A methionine-rich binder on a mixed helical face of a CHAD domain

The target is a CHAD domain-containing protein from Phyllobacterium, and the site on it poses a mixed chemical problem. The surface is built from helices. Part of it is greasy, with leucine, valine, isoleucine, alanine and an exposed tryptophan. Around that lie threonines, histidines, acidic side chains and an arginine. A binder has to cover the nonpolar part without stranding the charges beside it. CHAD domains as a family are helical and rich in basic residues, and are known for binding polyphosphate.

Target sequence: MLDPLERKALKRGRRFHRLRPEARHRLRITLKKLRCSAEFFLPLYANQASTRKYLKQLSRLQDALGKANDIRTTRTLLSDVREHVDSPGVHRAIGAVIGWQGHIEPAGARRLNNSWRKFRRTAPFWPC

The binder is a minibinder of 63 residues, with a loop at its start followed by two helices.

Starting binder sequence: MIEDLDRDDPEDRQEMREFAEEMLEKLDETGDPDTREAYKEVYDAYIEMLEDKDAELRAKEAA

In silico complex, binder last:
Amino acid sequence: MLDPLERKALKRGRRFHRLRPEARHRLRITLKKLRCSAEFFLPLYANQASTRKYLKQLSRLQDALGKANDIRTTRTLLSDVREHVDSPGVHRAIGAVIGWQGHIEPAGARRLNNSWRKFRRTAPFWPC
Amino acid sequence: MIEDLDRDDPEDRQEMREFAEEMLEKLDETGDPDTREAYKEVYDAYIEMLEDKDAELRAKEAA
């Protein structure tokens, strides 16, 4: 049943805006499992408007979490290059990528928090 | 976790190689030209760094 996975996701998302990287990672994994399970059961519920609404909100949340993860993983990549490559040109390029991330990150954080709030408020499409 | 990747682990190196390529593709689709150029330069340096590590570890295993 899908209920244990959704319940776990809601538990792991408590105080969402305060989640540390490790807790956010665990939530991402749970949401991936939830999405896979929901898609497996989709044929049973495909005719319901609630099905489309739920999957839309889950997809938006997963996309926003993925973008936040991309920023963090890119920073790991940048840190590795900075520590092991001694090229002034590469270091300037690193600075440009960091600047770009700083430019986009506040709006991304707002979208992420909004996507969680909307997902949390969306009723499951399956019976309890 | 991705942020705790071990570059001595070939599976972790492959994950980072794939991530770096996916980011390059995403920036080709939606990034501004200056950001794409900067990331490409970092990407090239990173891929070379991973290839150097692969060669180093193969040399040690062939002892």
């Amino acid at each position: 049943m899908l209920d244990p996975l959704e319940r776990k996701a809601l538990k792991r998302g408590r105080r969402f805006h305060r989640l540390r990287p490790e807790a956010r990672h665990r939530l991402r994994i749970t949401l991936k499992k939830l999405r896979c399970s929901a898609e497996f059961f989709l044929p049973l519920y495909a005719n319901q408007a609630s099905t489309r609404k739920y999957l839309k909100q889950l997809s938006r949340l997963q996309d926003a979490l993925g973008k936040a993860n991309d920023i963090r993983t890119t920073r790991t990549l940048l840190s590795d290059v900075r520590e092991h490559v001694d090229s002034p040109g590469v270091h300037r390029a690193i600075g440009a990528v960091i600047g770009w991330q700083g430019h986009i990150e506040p709006a991304g954080a707002r979208r992420l928090n909004n996507s969680w709030r909307k997902f949390r408020r969306t009723a499951p499409f399956w019976p309890c | 976790m991705i942020e705790d990747l071990d570059r001595d682990d070939p599976e972790d190196r492959q994950e980072m190689r794939e991530f770096a390529e996916e980011m390059l593709e995403k920036l080709d689709e939606t990034g501004d030209p200056d950001t794409r150029e900067a990331y490409k330069e970092v990407y090239d340096a990173y891929i070379e760094m991973l290839e150097d590590k692969d060669a180093e570890l193969r040399a040690k295993e062939a002892a």

Every structure and every verdict on binding below is computed from predicted models; nothing has been measured.

In the starting model, the binder's loop lays M1 on target H25 and I2 on T73, pairs E3 with R72, and hydrogen-bonds R7 to H84. Helix 1 brings M16, F19, M23, K26 and L27 to target residues from D70 to L77 and to W100. Helix 2 covers the nonpolar patch, with V42 against L78, V81, A93 and I94, and Y46 against L77 and V81. Each design below is compared with the running best, which at first is this starting binder.

The first design pairs two swaps, M1D in the loop and E41P in helix 2. M1 rests on target H25, and E41 lies against A93. The computed effect of the pair on binding is null, so neither swap is carried forward. In the model, D1 hydrogen-bonds to H25 and forms a salt bridge with R28, while P41 still touches A93. An acidic side chain plausibly suits this basic corner, which may offset the loss of methionine's greasy contact, though the pair cannot be separated.

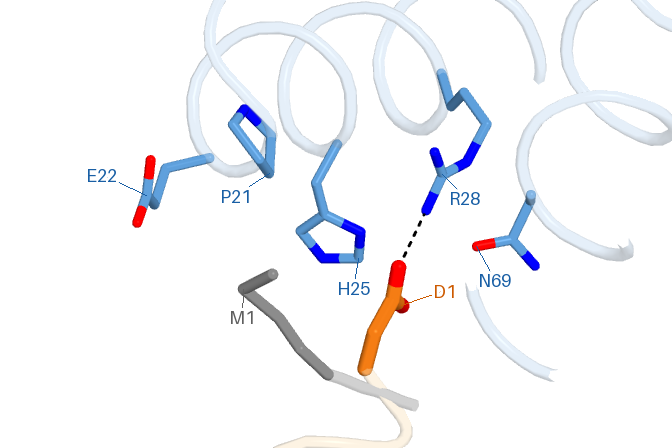
Close-up of M1D, with the old side chain gray, the new one orange and target residues P21, E22, H25, R28 and N69 blue. Each close-up shows one of several predicted models, with close polar atoms joined by dashes; the text follows the consensus of the predictions, so the two can differ.

The next design makes E41G alone, again at the helix 2 position that lies against target A93. The predicted effect on binding, judged against the running best, is a large reduction, and E41 stays. The model gives no trustworthy placement for the variant, so there are no new contacts to read. Glycine has no side chain to cover A93 and tends to loosen a helix, which is the likely reason.

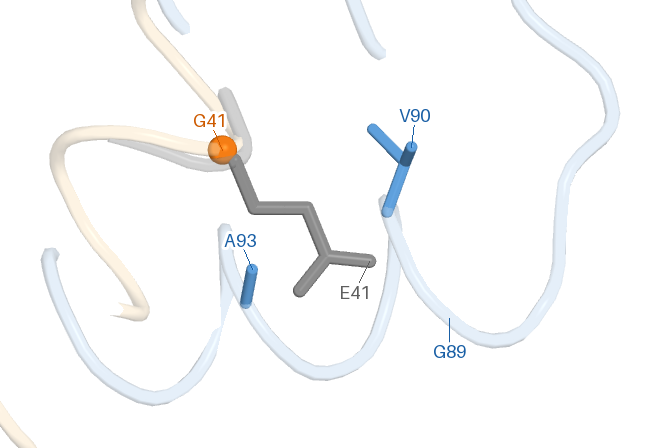
Close-up of E41G, the variant laid onto the earlier design's pose, with target residues G89, V90 and A93.

Two swaps come together in the following design: L27A in helix 1 and E41D in helix 2. L27 packs against target W100, and E41 against A93. The combination is predicted to compromise affinity for the target severely, and the running best is unchanged. No reliable pose emerges here either. Both new side chains are shorter than the old ones, so lost reach toward W100 and A93 may be to blame, but the design does not show which swap matters.

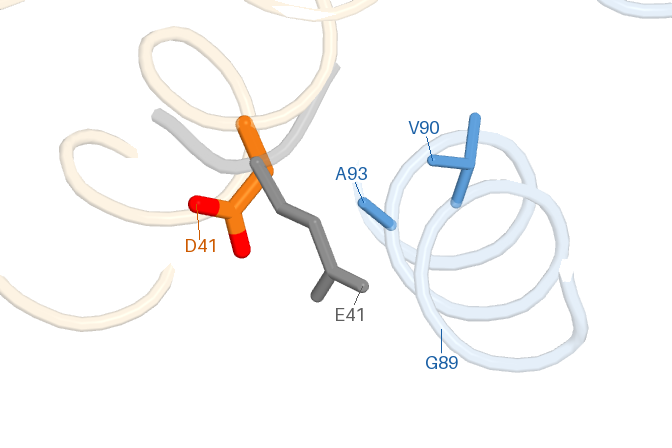
Close-up of E41D, with target residues G89, V90 and A93.

M16T changes a helix 1 residue that packs against target T73 and L77. All told, the variant is predicted to bind the target much more weakly, and M16 is kept. The binder cannot be placed with any certainty, so its contacts are unknown. Threonine is shorter and more polar than methionine, and probably makes a poorer partner for the nonpolar side chain of L77.

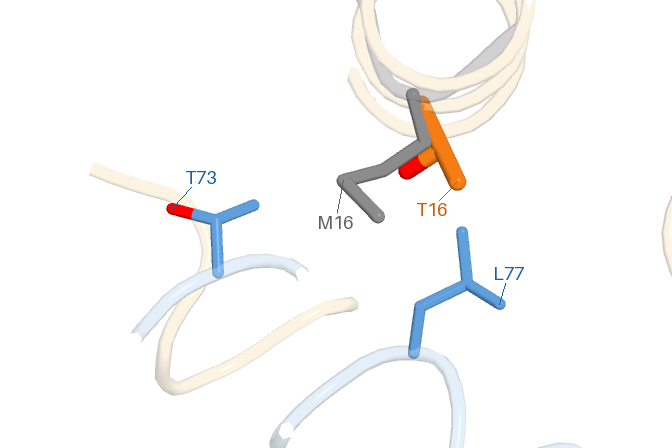
Close-up of M16T, with target residues T73 and L77.

The next pair, A38Q and Y39S, falls on neighboring positions of helix 2. A38 sits on target A93, while Y39 makes only slight contact with T74, L77 and V97. The computed effect on binding is strongly unfavorable, and both original residues remain. Once more the model does not settle on a dependable arrangement. A bulkier, polar glutamine may be hard to fit where a small alanine meets A93, and serine gives up an aromatic ring; either change, or both, could be responsible.

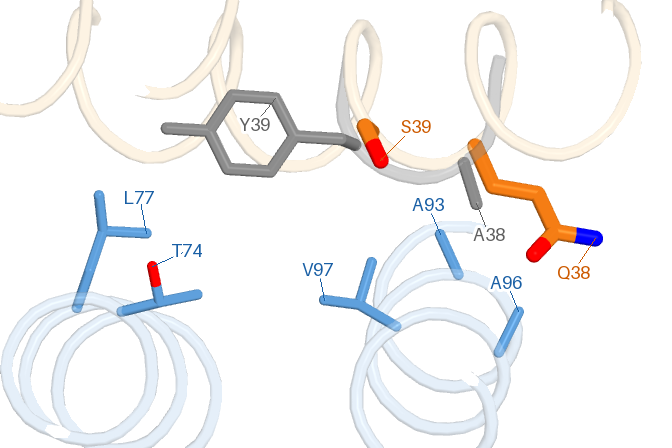
Close-up of A38Q and Y39S, the variant laid onto the earlier design's pose, with target residues T74, L77, A93, A96 and V97.

R7D reverses the charge of a loop residue that hydrogen-bonds to target H84. Judged against the running best, its predicted effect on binding is a large reduction, and R7 stays in place. D7 holds no lasting contact with the target. Aspartate is shorter than arginine and negatively charged, so it probably sits badly near the target's acidic D80.

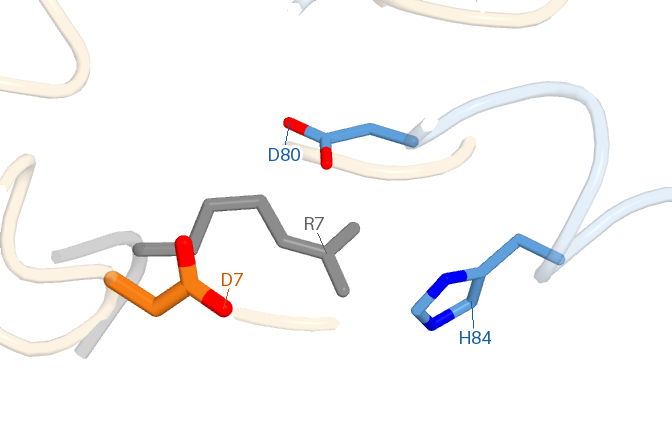
Close-up of R7D, with target residues D80 and H84.

M1V returns to the first loop position, where M1 packs on target H25. This swap is predicted to compromise affinity for the target by a wide margin, and M1 is retained. V1 now leans on N69 instead of H25, and the nearby binder residue L5 picks up T76. Valine is shorter than methionine and, unlike aspartate, cannot make a polar bond to H25. That may contribute, although so small a shift in contacts hardly accounts for so large a predicted loss.

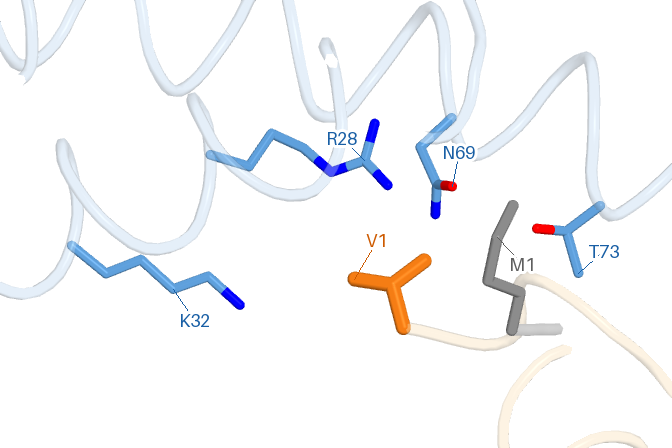
Close-up of M1V, the old binder laid onto the new pose, with target residues R28, K32, N69 and T73.

M23Q replaces a helix 1 methionine that packs on target D70. All told, the variant is predicted to bind the target more strongly, and it becomes the running best, so Q23 is carried forward. Q23 still packs on D70 and now hydrogen-bonds to it as well. Elsewhere F19 gains L77 and loses T74, Y39 reaches W100 and Q101, M16 leaves L77, and L27 leaves W100. Those same shifts accompany the M1D and E41P pair, whose predicted effect is null, so the new polar bond to an acidic residue is the likelier source of the gain.

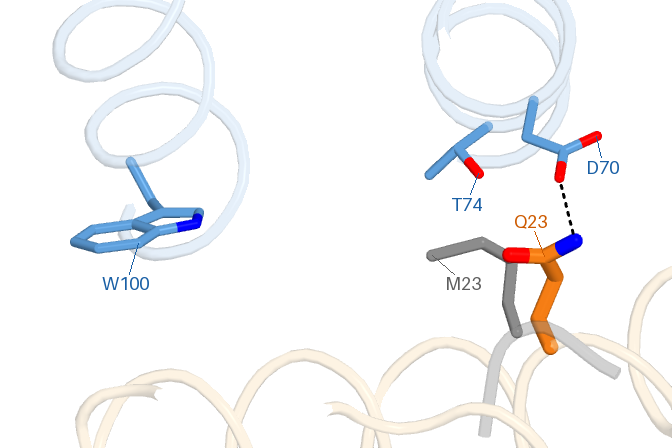
Close-up of M23Q, with target residues D70, T74 and W100.

On this new background, I2V in the loop is joined by Y46L in helix 2. I2 packs on target T73, and Y46 covers L77, D80 and V81. The computed effect of the pair is null, and I2 and Y46 both stay. V2 touches T73 and L77, while L46 keeps L77 and V81 but lets go of D80. M16 regains L77 and Y43 loses it. Both replacements are nonpolar, as this patch seems to allow, and the small gains and losses may simply cancel.

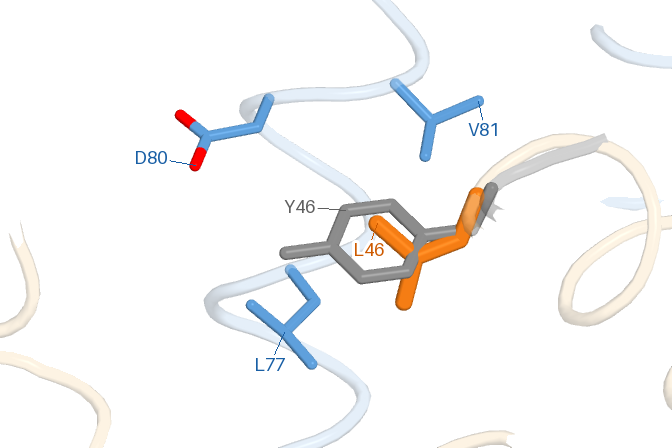
Close-up of Y46L, with target residues L77, D80 and V81.

The next design combines R7Q in the loop with Y43H in helix 2. In the running best, R7 forms a salt bridge with target D80, and Y43 packs on T74 and L77 and hydrogen-bonds to T74. The predicted effect on binding, against the running best, is a large reduction, and neither swap is kept. Q7 holds a hydrogen bond to D80, but H43 has no steady contact; M1 also leaves H25, and Y39 loses its bond to Q101. Glutamine lacks the charge that pairs with D80, and histidine is smaller than tyrosine. Either loss could weaken the fit, and this design does not divide the blame.

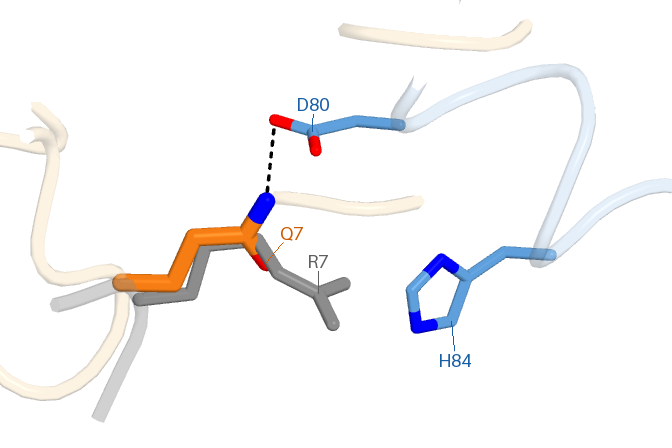
Close-up of R7Q, with target residues D80 and H84.

I2M and Y46F revisit the two positions that I2V and Y46L altered together. I2 still packs on target T73, and Y46 on L77, D80 and V81. The pair is predicted to boost affinity for the target, and the design becomes the running best, with M2 and F46 both carried forward. M2 keeps T73 and extends to T76, while F46 touches the same residues as the tyrosine did. Methionine's longer side chain may explain the added reach, and phenylalanine keeps the aromatic ring while dropping a hydroxyl group that has no evident polar partner. The credit belongs to the pair, since neither swap is tried alone.

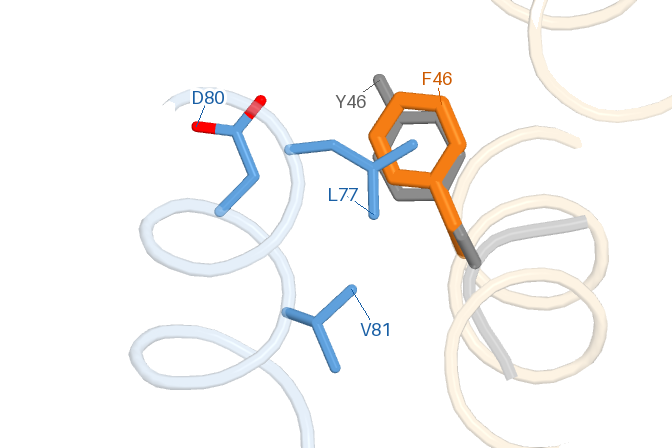
Close-up of Y46F, with target residues L77, D80 and V81.

A55R places a long, positively charged side chain far along helix 2, where A55 has no steady contact with the target. All told, the variant is predicted to bind the target no differently, and A55 stays. R55 finds no lasting contact either. The position seems to lie too far from the target for its charge to matter much.

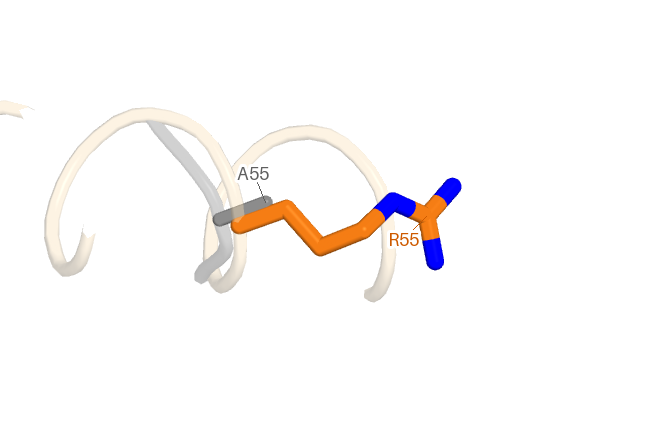
Close-up of A55R, where no target residue is close enough to be drawn.

A55R appears again, now with E61A near the end of the same helix. Neither A55 nor E61 makes a steady contact with the target. The computed effect on binding is null, and the running best stands. R55 and A61 are equally detached, so adding one charge and removing another out here probably leaves the interface as it was.

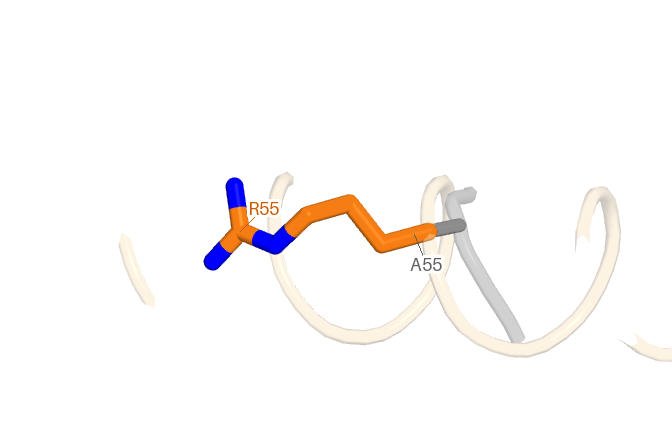
Close-up of A55R from the pair with E61A, where no target residue is close enough to be drawn.

T30E, in the loop between the helices, is paired with E37A in helix 2. Neither T30 nor E37 holds on to the target. Against the running best, the predicted effect on binding is neutral, and the original residues are kept. E30 and A37 make no steady contacts, which fits positions that add little to the interface.

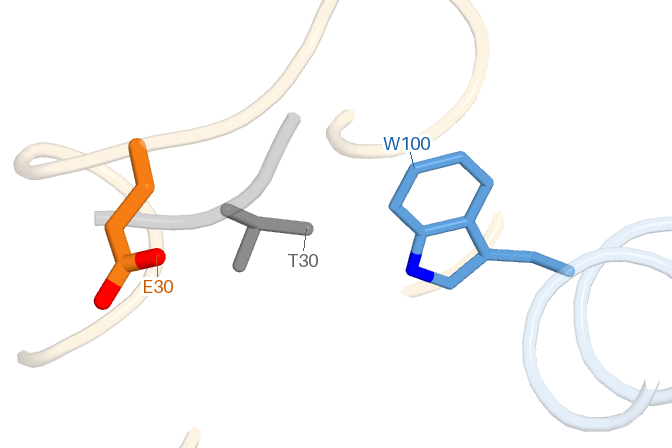
Close-up of T30E, with target residue W100.

D34E lengthens an acidic side chain near the start of helix 2, at a position without steady target contact. The swap is predicted to spare affinity for the target, and D34 remains. E34 does not settle on the target either. The charge is unchanged and the extra length meets nothing, so little difference would be expected.

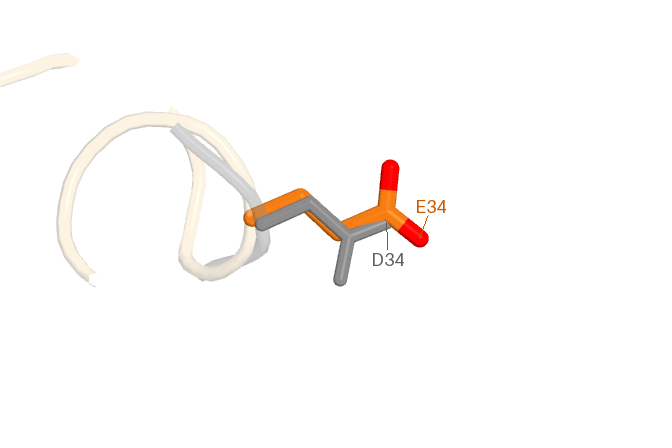
Close-up of D34E, where no target residue is close enough to be drawn.

E41I puts a nonpolar side chain at the helix 2 position already tested with proline, glycine and aspartate. In the running best, the side chain of E41 hydrogen-bonds to the backbone of target V90 and packs on V90 and A93. All told, the variant is predicted to bind the target no differently, and E41 is kept. I41 loses the hydrogen bond but still packs on V90 and A93. Greasy contact with these two nonpolar residues may make up for the missing polar bond.

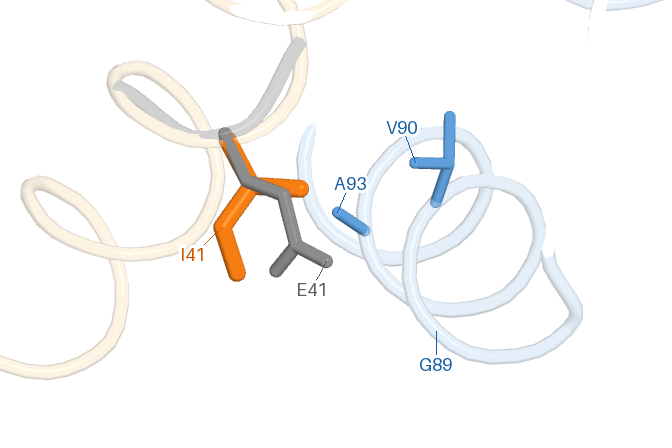
Close-up of E41I, with target residues G89, V90 and A93.

L27I in helix 1 is combined with D52N in helix 2. In the running best L27 no longer has a steady contact with the target, and D52 has none. The computed effect on binding is null, and neither swap is adopted. I27 and N52 stay clear of the target as well. Isoleucine is about as large and greasy as leucine, and the lost charge at position 52 has no partner nearby, so a neutral result is unsurprising.

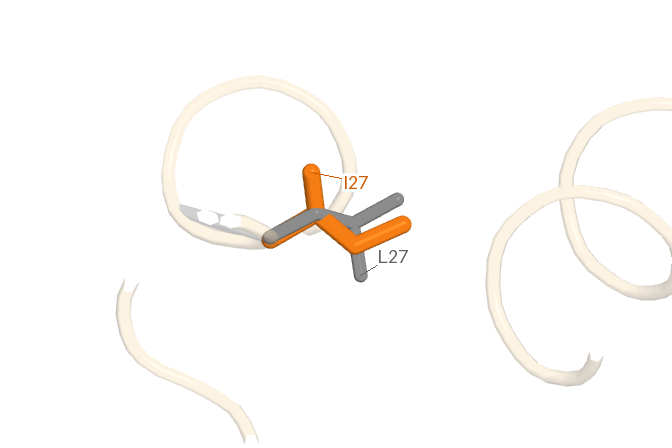
Close-up of L27I, where no target residue is close enough to be drawn.

The overall best is therefore the running best that carries M23Q, I2M and Y46F. It is predicted to bind better than the starting binder, and its modelled interface is well defined.

Final binder sequence: MMEDLDRDDPEDRQEMREFAEEQLEKLDETGDPDTREAYKEVYDAFIEMLEDKDAELRAKEAA

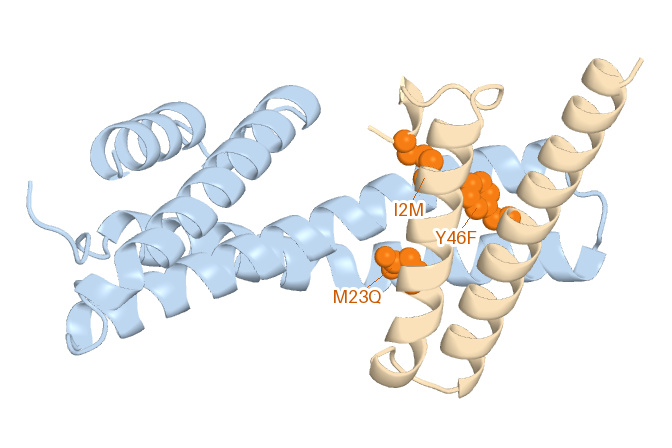
The whole final complex, with the target pale blue, the binder pale orange and the side chains that differ from the start shown as orange spheres.

What the predictions favor is a binder that matches each part of this mixed surface in kind. Beside the target's acidic residues, they favor side chains that can answer a negative charge. At position 23, glutamine does better than methionine against D70, which K26 also meets through a salt bridge. At position 7, arginine is the side chain to keep near D80 and H84: aspartate alone is predicted to be very costly, and glutamine fares just as badly, though only in company with Y43H. On the other side of the charge balance, E3 pairs with target R72, a contact that no design tests.

Over the nonpolar patch and its threonine border, the predictions favor long or aromatic greasy side chains. M16 should not become threonine. M2 and F46 are favored as a pair over isoleucine and tyrosine, while valine and leucine at the same positions leave the prediction level. Y39 and Y43 are best left aromatic, with the caution that each was changed only alongside a neighbor or R7. A38 is best left small against A93, with the same caution. F19, V42, A45 and M49 also touch the target in the final model, but they are untested, so keeping them is prudence, not a demonstrated need.

Two positions call for finer judgment. At position 1, methionine is the safer choice; valine is predicted to be poor, and aspartate is tolerated at least beside E41P. At position 41, glutamate and isoleucine look interchangeable, so the charge appears dispensable while contact with V90 and A93 is kept. Glycine is to be avoided there, aspartate is suspect because it was tried only with L27A, and proline passes only in the company of M1D.

Positions 30, 34, 37, 52, 55 and 61 make no steady contact, and the swaps tried there leave predicted binding unchanged. They are poor places to look for affinity, though they may leave room for other aims. Effort is better spent where the binder meets D70, D80, L77 and A93, by keeping charges paired, greasy surfaces covered and side chains long enough to reach.